# Mutational analysis of a minibinder against Corynebacterium L-rhamnose mutarotase

The target was L-rhamnose mutarotase from Corynebacterium.

Target sequence: MPNSTPNSFTHLVESAHSEQNSRQCFQLHVKPECIDEYVRAHQNVWPEMLNALTECGWRNYSLFLREEDGLVIGYFEADDVEEARRLMGQHPVNAKWQKEMAQYFVPGSPETPLPQYFRLT

Starting binder sequence: DNNYNVKKFDIEDEEEILEFIEEMFKKGARYLWLILVDEETGEEFLLNLFITKKGLEIYLFTDDDDDDDEIMEELLEYFSEKLEEILKELQ

A model of the two together, with the target as the first chain:
């Protein structure tokens, strides 16, 4: 009866023993015409937004961008990724930041986690 | 119609908002932000959707410190009910 039965790829990735609670890779898309402004915004992140990231437990957070199509890959670590995401999602400073950044995102291309299928330990 | 910034909707366009959210859920979205605008007052609300293994979490934000808590709670209750229905249908 479980409605969350993953497809065959998800089953394959989940059967690999990994510490998936402590790190997350995700993707999103920025409008190609907005790439320069988006990058500049991240060179001048509000101090209170930097504090919000730390308060929510985000560590080793990096953003990577493919200029050709605006693909952004994000990676971060936390004691518990789901909790870190929950704290960030309810943080009012982050809400203001997301509102400021919304103009740069491609419509219909949501921020989406990517599964880890290998990690060298 | 793609003339506005992504994820901005007139708050009264309930069907359009829910259809967009459903489409994003089908695409695998787990973290989603929408800007909902009350076209009569110009007030903007930020809706955050967070899908976990334990269910859907919803947070609502506004710029107006004087906002009526009843309105905010009514909006949260409405979206919570409708989006849980949508998630059940997608499973």
């Amino acid at each position: 009866m479980p409605n969350s039965t993953p497809n065959s790829f998800t089953h394959l990735v989940e059967s690999a023993h990994s510490e998936q609670n402590s790190r997350q890779c995700f993707q999103l898309h920025v409008k190609p015409e907005c790439i320069d402004e988006y990058v500049r915004a991240h060179q001048n992140v509000w101090p209170e937004m930097l504090n919000a990231l730390t308060e929510c437990g985000w560590r080793n957070y990096s953003l990577f961008l493919r200029e050709e199509d605006g693909l952004v890959i994000g990676y971060f670590e936390a004691d518990d990724v789901e909790e870190a995401r929950r704290l960030m999602g309810q943080h009012p400073v982050n809400a203001k930041w997301q509102k400021e950044m919304a103009q740069y995102f491609v419509p219909g291309s949501p921020e989406t986690p990517l599964p880890q299928y290998f990690r060298l330990t | 119609d793609n003339n506005y910034n992504v994820k901005k909707f007139d708050i009264e366009d309930e069907e359009e908002i829910l259809e967009f959210i459903e489409e994003m859920f089908k695409k695998g979205a787990r973290y989603l932000w929408l800007i909902l605008v009350d076209e009569e007052t110009g007030e903007e609300f930020l809706l955050n959707l967070f899908i976990t293994k334990k269910g859907l979490e919803i947070y609502l934000f506004t710029d107006d410190d004087d906002d009526d808590d009843e309105i905010m709670e009514e909006l949260l209750e409405y979206f919570s009910e409708k989006l849980e229905e949508i998630l059940k249908e997608l499973q």

All structures were computed, and every statement about binding is a prediction drawn from them rather than a measurement.

## Binder strands 3 and 4 and their loops

Step 1 mutated the starting binder, the initial template, from N to L at position 48 and Y to Q at position 59. N48 on strand 3 had rested against target G89, and Y59 on strand 4 against target Q90. Carrying both mutations, the binder was predicted to bind far worse than the template. It could not be placed reliably on the target, and neither mutation could be blamed alone.

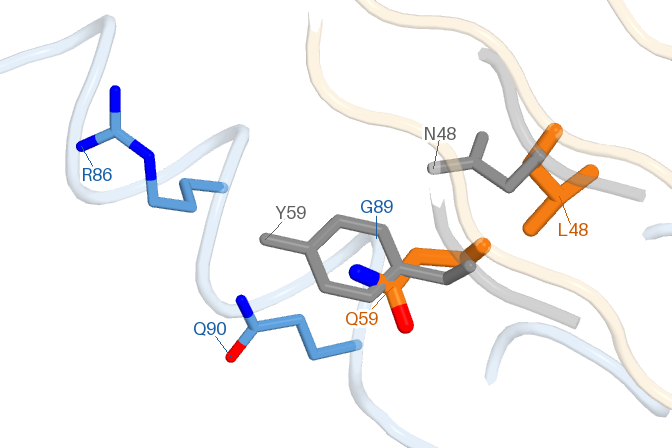
N to L at position 48 and Y to Q at position 59, with old side chains gray, new ones orange, and target R86, G89 and Q90 blue. The close-ups each come from a single predicted structure, whose polar contacts are dashed; only those that persist from model to model count as bonds in the text.

Step 2 tried L to Y at position 46, where the strand 3 leucine had touched target A95 and K99. Modelled binding dropped sharply. No dependable pose emerged; the ring may have been too bulky for the space against this target helix.

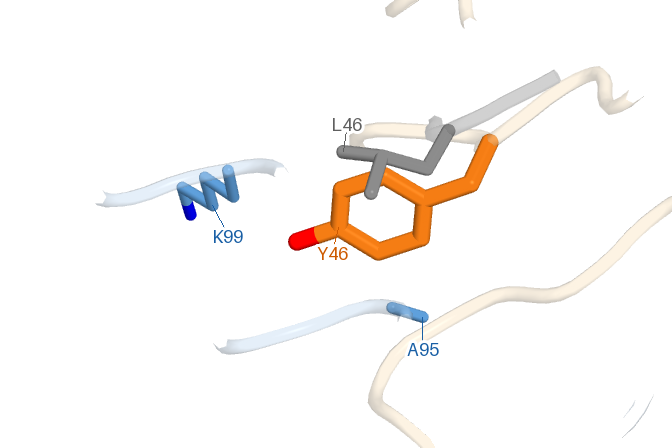
L to Y at position 46, beside target A95 and K99.

Step 3 changed two loop residues, K to L at position 53 and D to A at position 63. K53 had grazed target E82, and D63 had formed a salt bridge with target K99. After these mutations, the binder was expected to hold the target more loosely than the template did. L53 made a backbone hydrogen bond to target E82, but A63 had no lasting contact, making the lost charge pair the likelier cause.

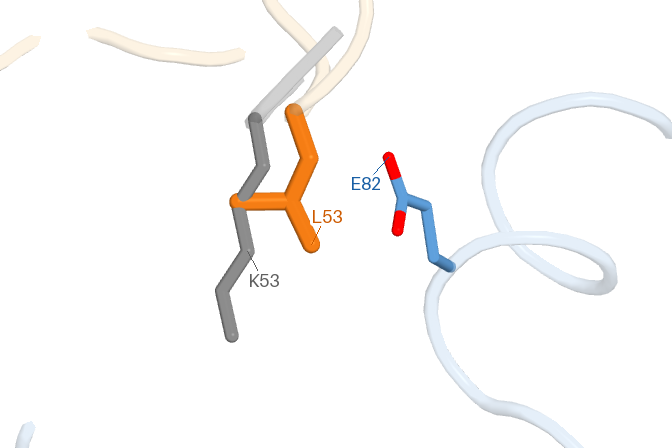
K to L at position 53, beside target E82.

Step 4 combined K to H at position 53, beside target E82, with F to I at position 61. F61 on strand 4 had covered target Q90, P92 and A95. With this pair, the binder bound worse than the template in the prediction. H53 hydrogen-bonded to target E82 and binder K27 reached target P110, but I61 lost target P92. Losing the ring's packing against proline may have outweighed those gains.

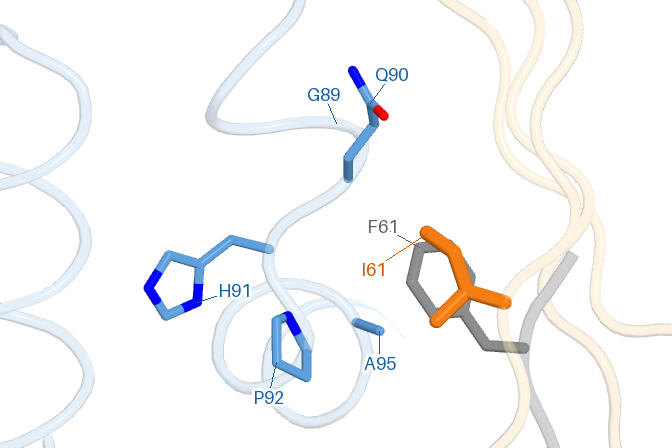
F to I at position 61, with target G89, Q90, H91, P92 and A95.

Step 5 tried E to P at position 44 and F to H at position 61. E44 on strand 3 had formed a salt bridge with target K99, while F61 had lain over the patch around target P92. Computed binding fell steeply. P44 only brushed target K99, and H61 hydrogen-bonded to the target G89 backbone but lost P92. Both losses probably mattered, and proline may also have distorted the strand.

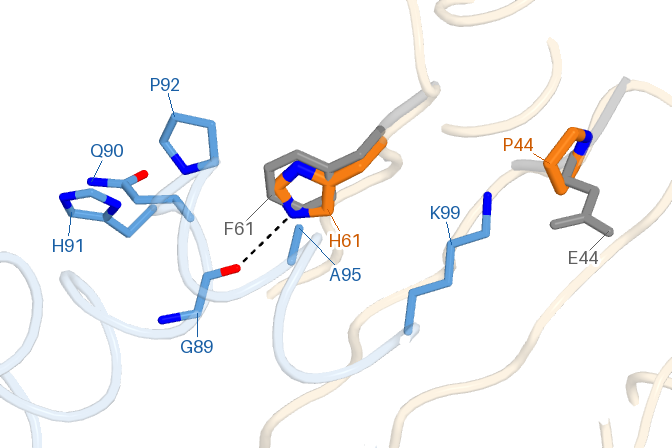
E to P at position 44 and F to H at position 61, with target residues including G89, P92 and K99.

## Binder strand 2 and the preceding loop

Step 6 introduced G to K at position 28, a loop glycine in marginal contact with target T112. Afterwards, the binder was predicted to hold on about as tightly as the template, which was retained. K28 found no steady partner, suggesting that it faced solvent.

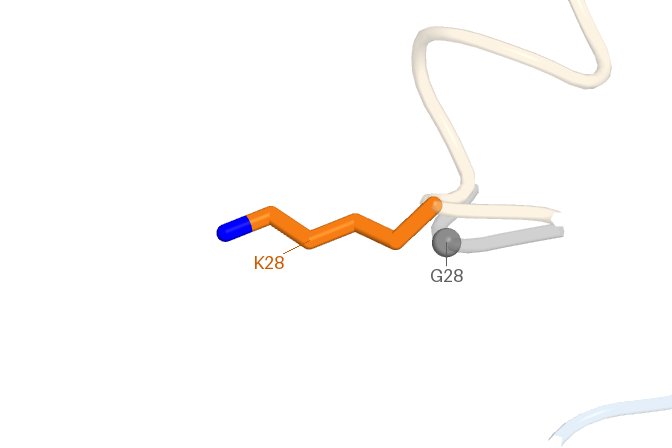
G to K at position 28, with no target residue near enough to draw.

Step 7 paired R to K at position 30 with Y to A at position 31. Loop residue R30 had touched target P113; Y31 on strand 2 had lain against target Q24, R85 and P113, hydrogen-bonding to Q24. Bearing these mutations, the binder was predicted to bind far worse than the template. Its placement became uncertain. Since lysine preserved the charge at position 30, the likelier cause was that alanine offered neither reach nor a polar group, although the two were not separated.

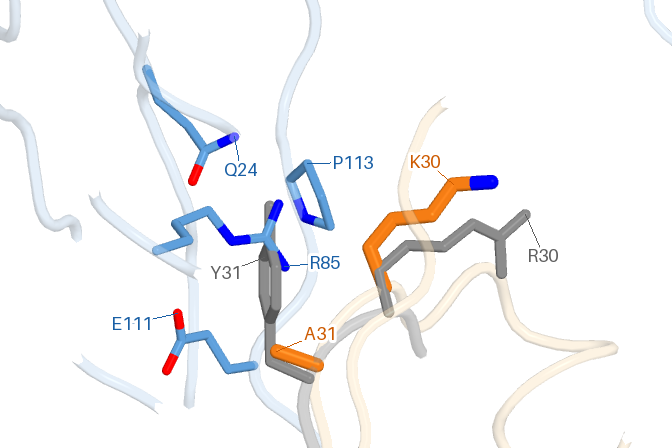
R to K at position 30 and Y to A at position 31, with target Q24, R85, E111 and P113.

Step 8 tried R to L at position 30 and K to F at position 53, loop sites that had touched target P113 and, faintly, E82. Modelled binding held steady, and the template stayed. L30 kept target P113, F53 leaned on target E82, and binder K27 gained target P110. The positive charges at 30 and 53 therefore seemed dispensable.

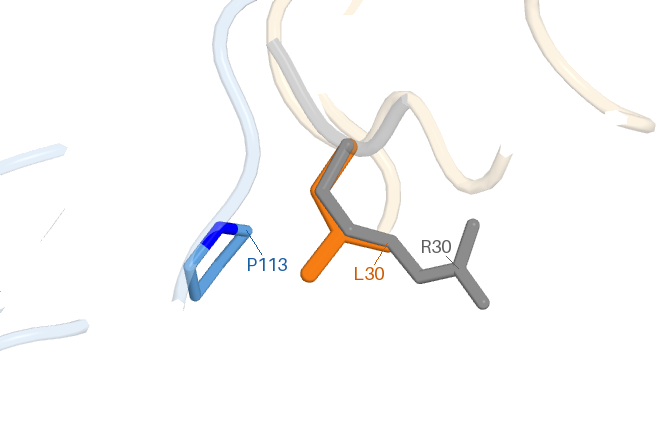
R to L at position 30, beside target P113.

Step 9 made G to Y at position 28 and N to Q at position 48. G28 had skimmed target T112, and N48 had sat against target G89. After the mutations, the computed hold on the target was far looser than the template's. No credible pose remained to explain this. A ring might have strained the loop, or the longer amide might have fitted poorly against the target helix.

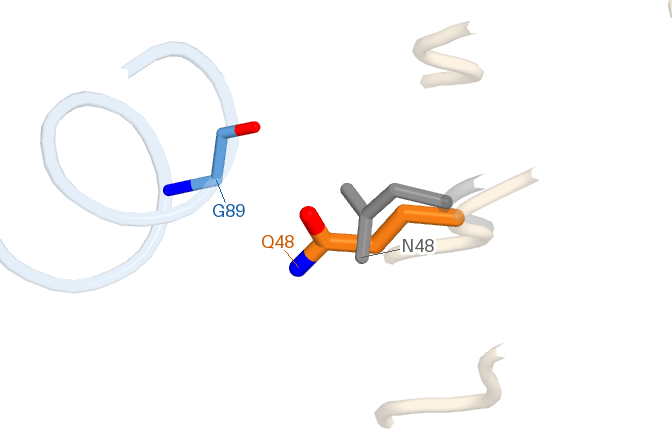
N to Q at position 48, beside target G89.

## The binder's N-terminal loop and sheet

Step 10 introduced D to G at position 1 and Y to G at position 4, neither of which had steadily touched the target. Carrying the two glycines, the binder was predicted to bind better, and it became the template. The glycines made no steady contacts either, but the pose shifted: binder K7 met target P107, binder K27 met target P110, and binder K53 made a backbone hydrogen bond to target E82. The benefit appeared indirect, perhaps arising from a more flexible terminus.

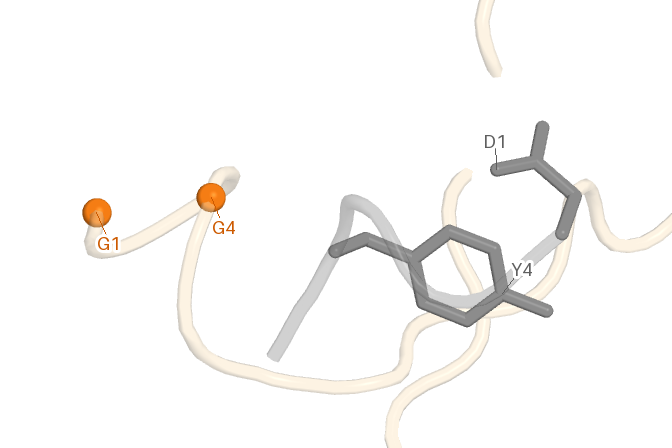
D to G at position 1 and Y to G at position 4, with the old binder overlaid on the new pose and no target residue near enough to draw.

Step 11 tried E to K at position 44 and L to S at position 56. E44 had paired with target K99, whereas L56 on strand 4 had no stable target contact. Predicted binding dropped below that of the new template. Neither new residue engaged the target, and the pose moved, separating binder K27 from target P110 and binder F50 from target E82. Replacing a salt bridge with like charges was a plausible cause, though serine may also have weakened the fold.

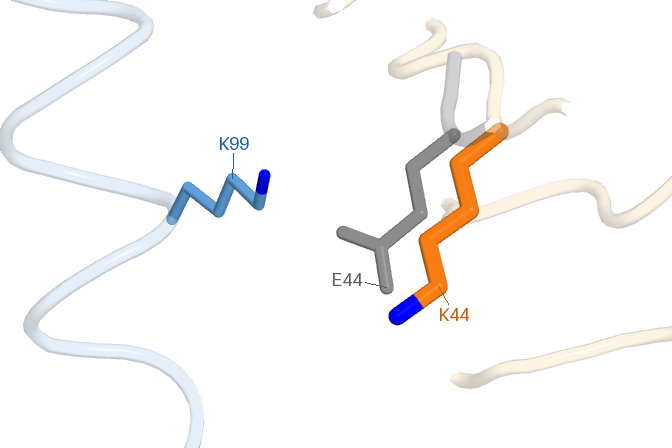
E to K at position 44, beside target K99.

Step 12 combined N to R at position 2 with G to F at position 55. N2 had lightly touched target Q103, and G55 on strand 4 had no regular target partner. After this change, the modelled binder held on more loosely than the template. Neither new side chain made lasting contact. Binder T52 and K53 lost interactions with target E82, and binder E57 lost its salt bridge to target R86. These losses clustered around position 55, suggesting that phenylalanine disturbed the nearby turn.

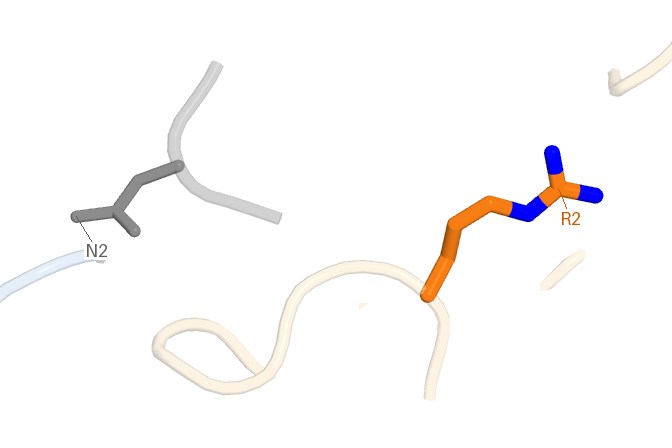
N to R at position 2, with the old binder overlaid on the new pose and no target residue near enough to draw.

Step 13 made N to K at position 48 and Y to N at position 59. In this template, N48 had touched target G89 and hydrogen-bonded to its backbone, while Y59 had rested on target Q90. With both mutations, the binder was expected to bind worse than the template. Those contacts survived, and K48 added a hydrogen bond to target Q98. However, binder W33 exchanged target A95 for A102 and F105, and binder K27 lost target P110. The long lysine may have displaced the neighbouring tryptophan.

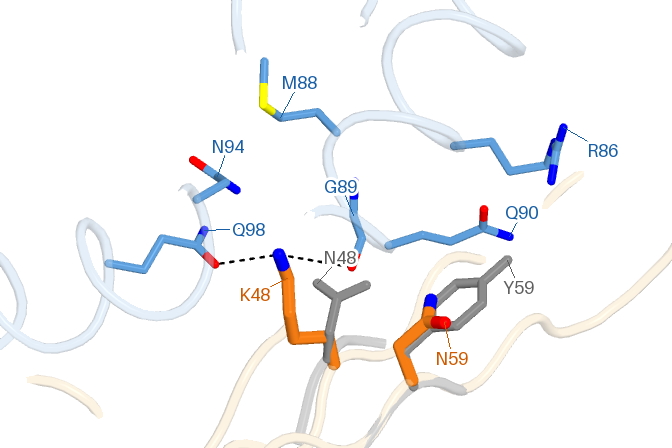
N to K at position 48 and Y to N at position 59, with target residues including G89, Q90 and Q98.

## The target's helices and P110 loop

Step 14 tried Y to D at position 31 alone. Y31 had hydrogen-bonded to target Q24 and contacted target R85, E111 and P113. Modelled binding rose, and this design became the template. D31 formed a salt bridge with target R85, while binder Y59 gained target G89 and binder K7 lost target P107. The charge pair apparently outweighed both the lost ring contacts and the nearby negative charge of target E111.

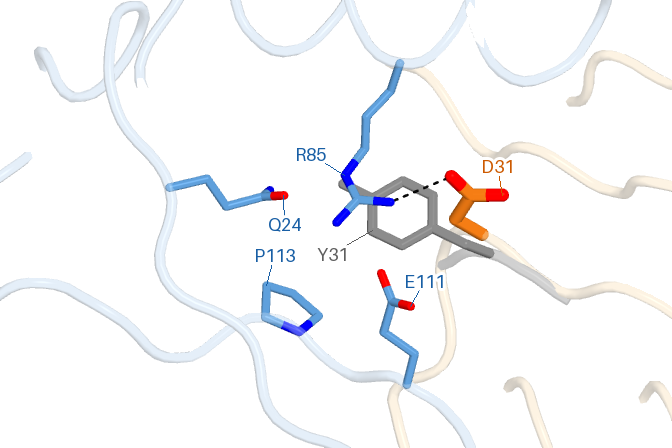
Y to D at position 31, with target Q24, R85, E111 and P113.

Step 15 paired K to R at position 27 with K to Q at position 53. K27 on helix 1 had hydrogen-bonded to the target G108 backbone and touched target P110; K53 had bonded through its backbone to target E82. After both mutations, the predicted hold was about as tight as that of the template, which was kept. All these contacts persisted, probably because arginine could stand in for lysine and the bond at position 53 needed no particular side chain.

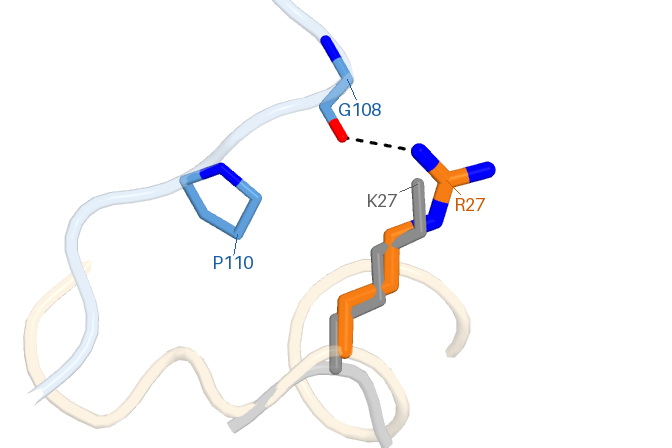
K to R at position 27, beside target G108 and P110.

Step 16 introduced L to V at position 46 and Y to N at position 59. L46 had touched target K99, and Y59 target G89 and Q90. Carrying these smaller residues, the binder was predicted to bind better and replaced the template. In a shifted pose, V46 reached both target A95 and K99, and N59 added a hydrogen bond to the target G89 backbone. Binder W33 gained target N94 and binder I35 gained target K99, while binder V6 lost target A102. Shorter side chains may have let the sheet settle closer. N59 had also appeared in step 13, so its value may depend on its neighbours, and neither mutation could be credited alone.

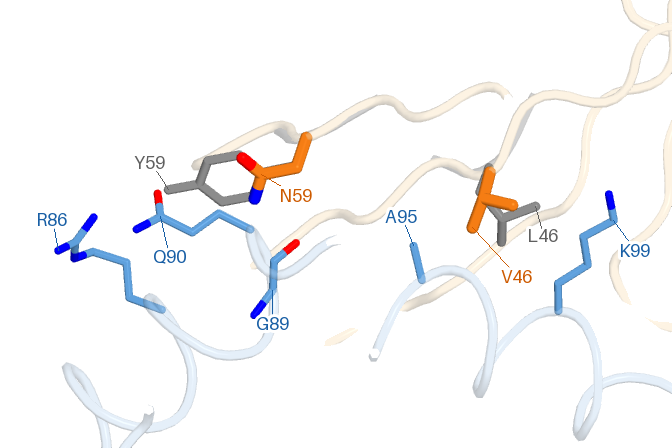
L to V at position 46 and Y to N at position 59, with target R86, G89, Q90, A95 and K99.

Step 17 tried F to K at position 50 and F to Y at position 61. F50 on strand 3 had spanned target E82, R85 and R86, and F61 had covered target Q90, H91, P92 and A95. Computed binding fell relative to the template. Y61 kept those contacts and hydrogen-bonded to the target backbone at G89, Q90 and H91. K50 bonded to the target R85 backbone but lost E82, while binder W33 and V46 lost target N94 and A95, respectively. Placing lysine beside two arginines may have cost more than the hydrogen bonds returned, although tyrosine was not tested alone.

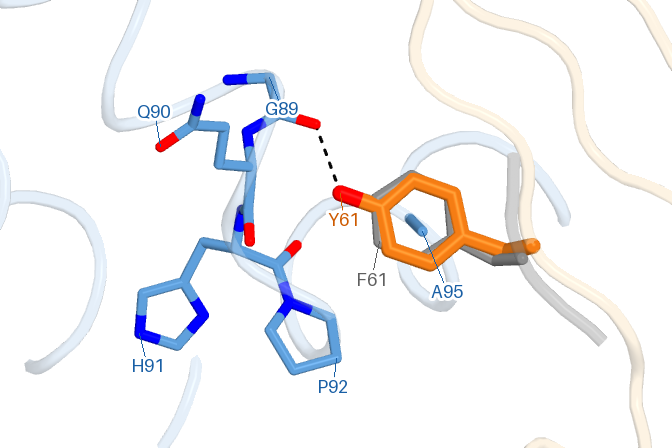
F to Y at position 61, with target G89, Q90, H91, P92 and A95.

## The whole interface

The best design came from step 16 and was predicted to bind far better than the starting binder. It carried G1 and G4 from step 10, D31 from step 14, and V46 and N59 from step 16.

Final binder sequence: GNNGNVKKFDIEDEEEILEFIEEMFKKGARDLWLILVDEETGEEFVLNLFITKKGLEINLFTDDDDDDDEIMEELLEYFSEKLEEILKELQ

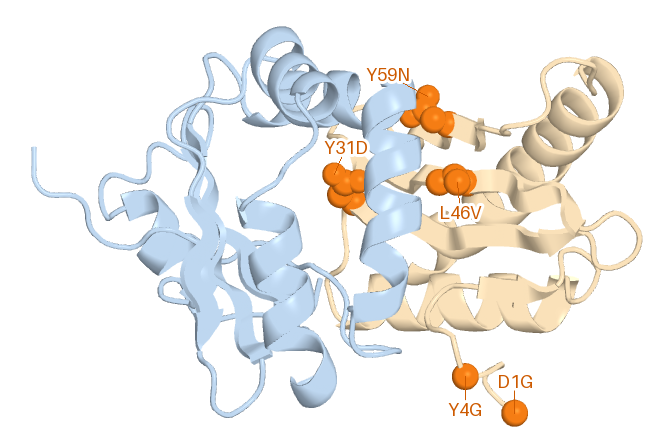
The final complex, with the target pale blue, the binder pale orange, and side chains that differ from the start as orange spheres.

The predictions favored a binder sheet that met the target's basic residues with acidic ones: D31 opposite target R85, E57 opposite target R86, and E44 and D63 around target K99. Aromatic residues supplied packing, with binder W33 against target G89, N94, A95 and Q98, binder F50 across target E82, R85 and R86, and binder F61 over target P92. Among these, compact side chains were preferred, namely a small aliphatic residue at position 46, asparagine at 48 and, together with V46, asparagine at 59. Binder M24, K27 and A29 met the target loop around G108 and P110. Glycines at binder positions 1 and 4 were favored as a pair, while positions 30 and 53 tolerated uncharged replacements.

The predictions disfavored a bulky ring at binder position 46. They also went against designs that removed the acid at 44 or 63, replaced N48, F50 or F61, cut position 31 back to alanine, or put a large residue at 55, although each of these cautions rested on paired mutations. Extra hydrogen bonds did not by themselves improve predicted binding when existing packing or salt bridges were lost.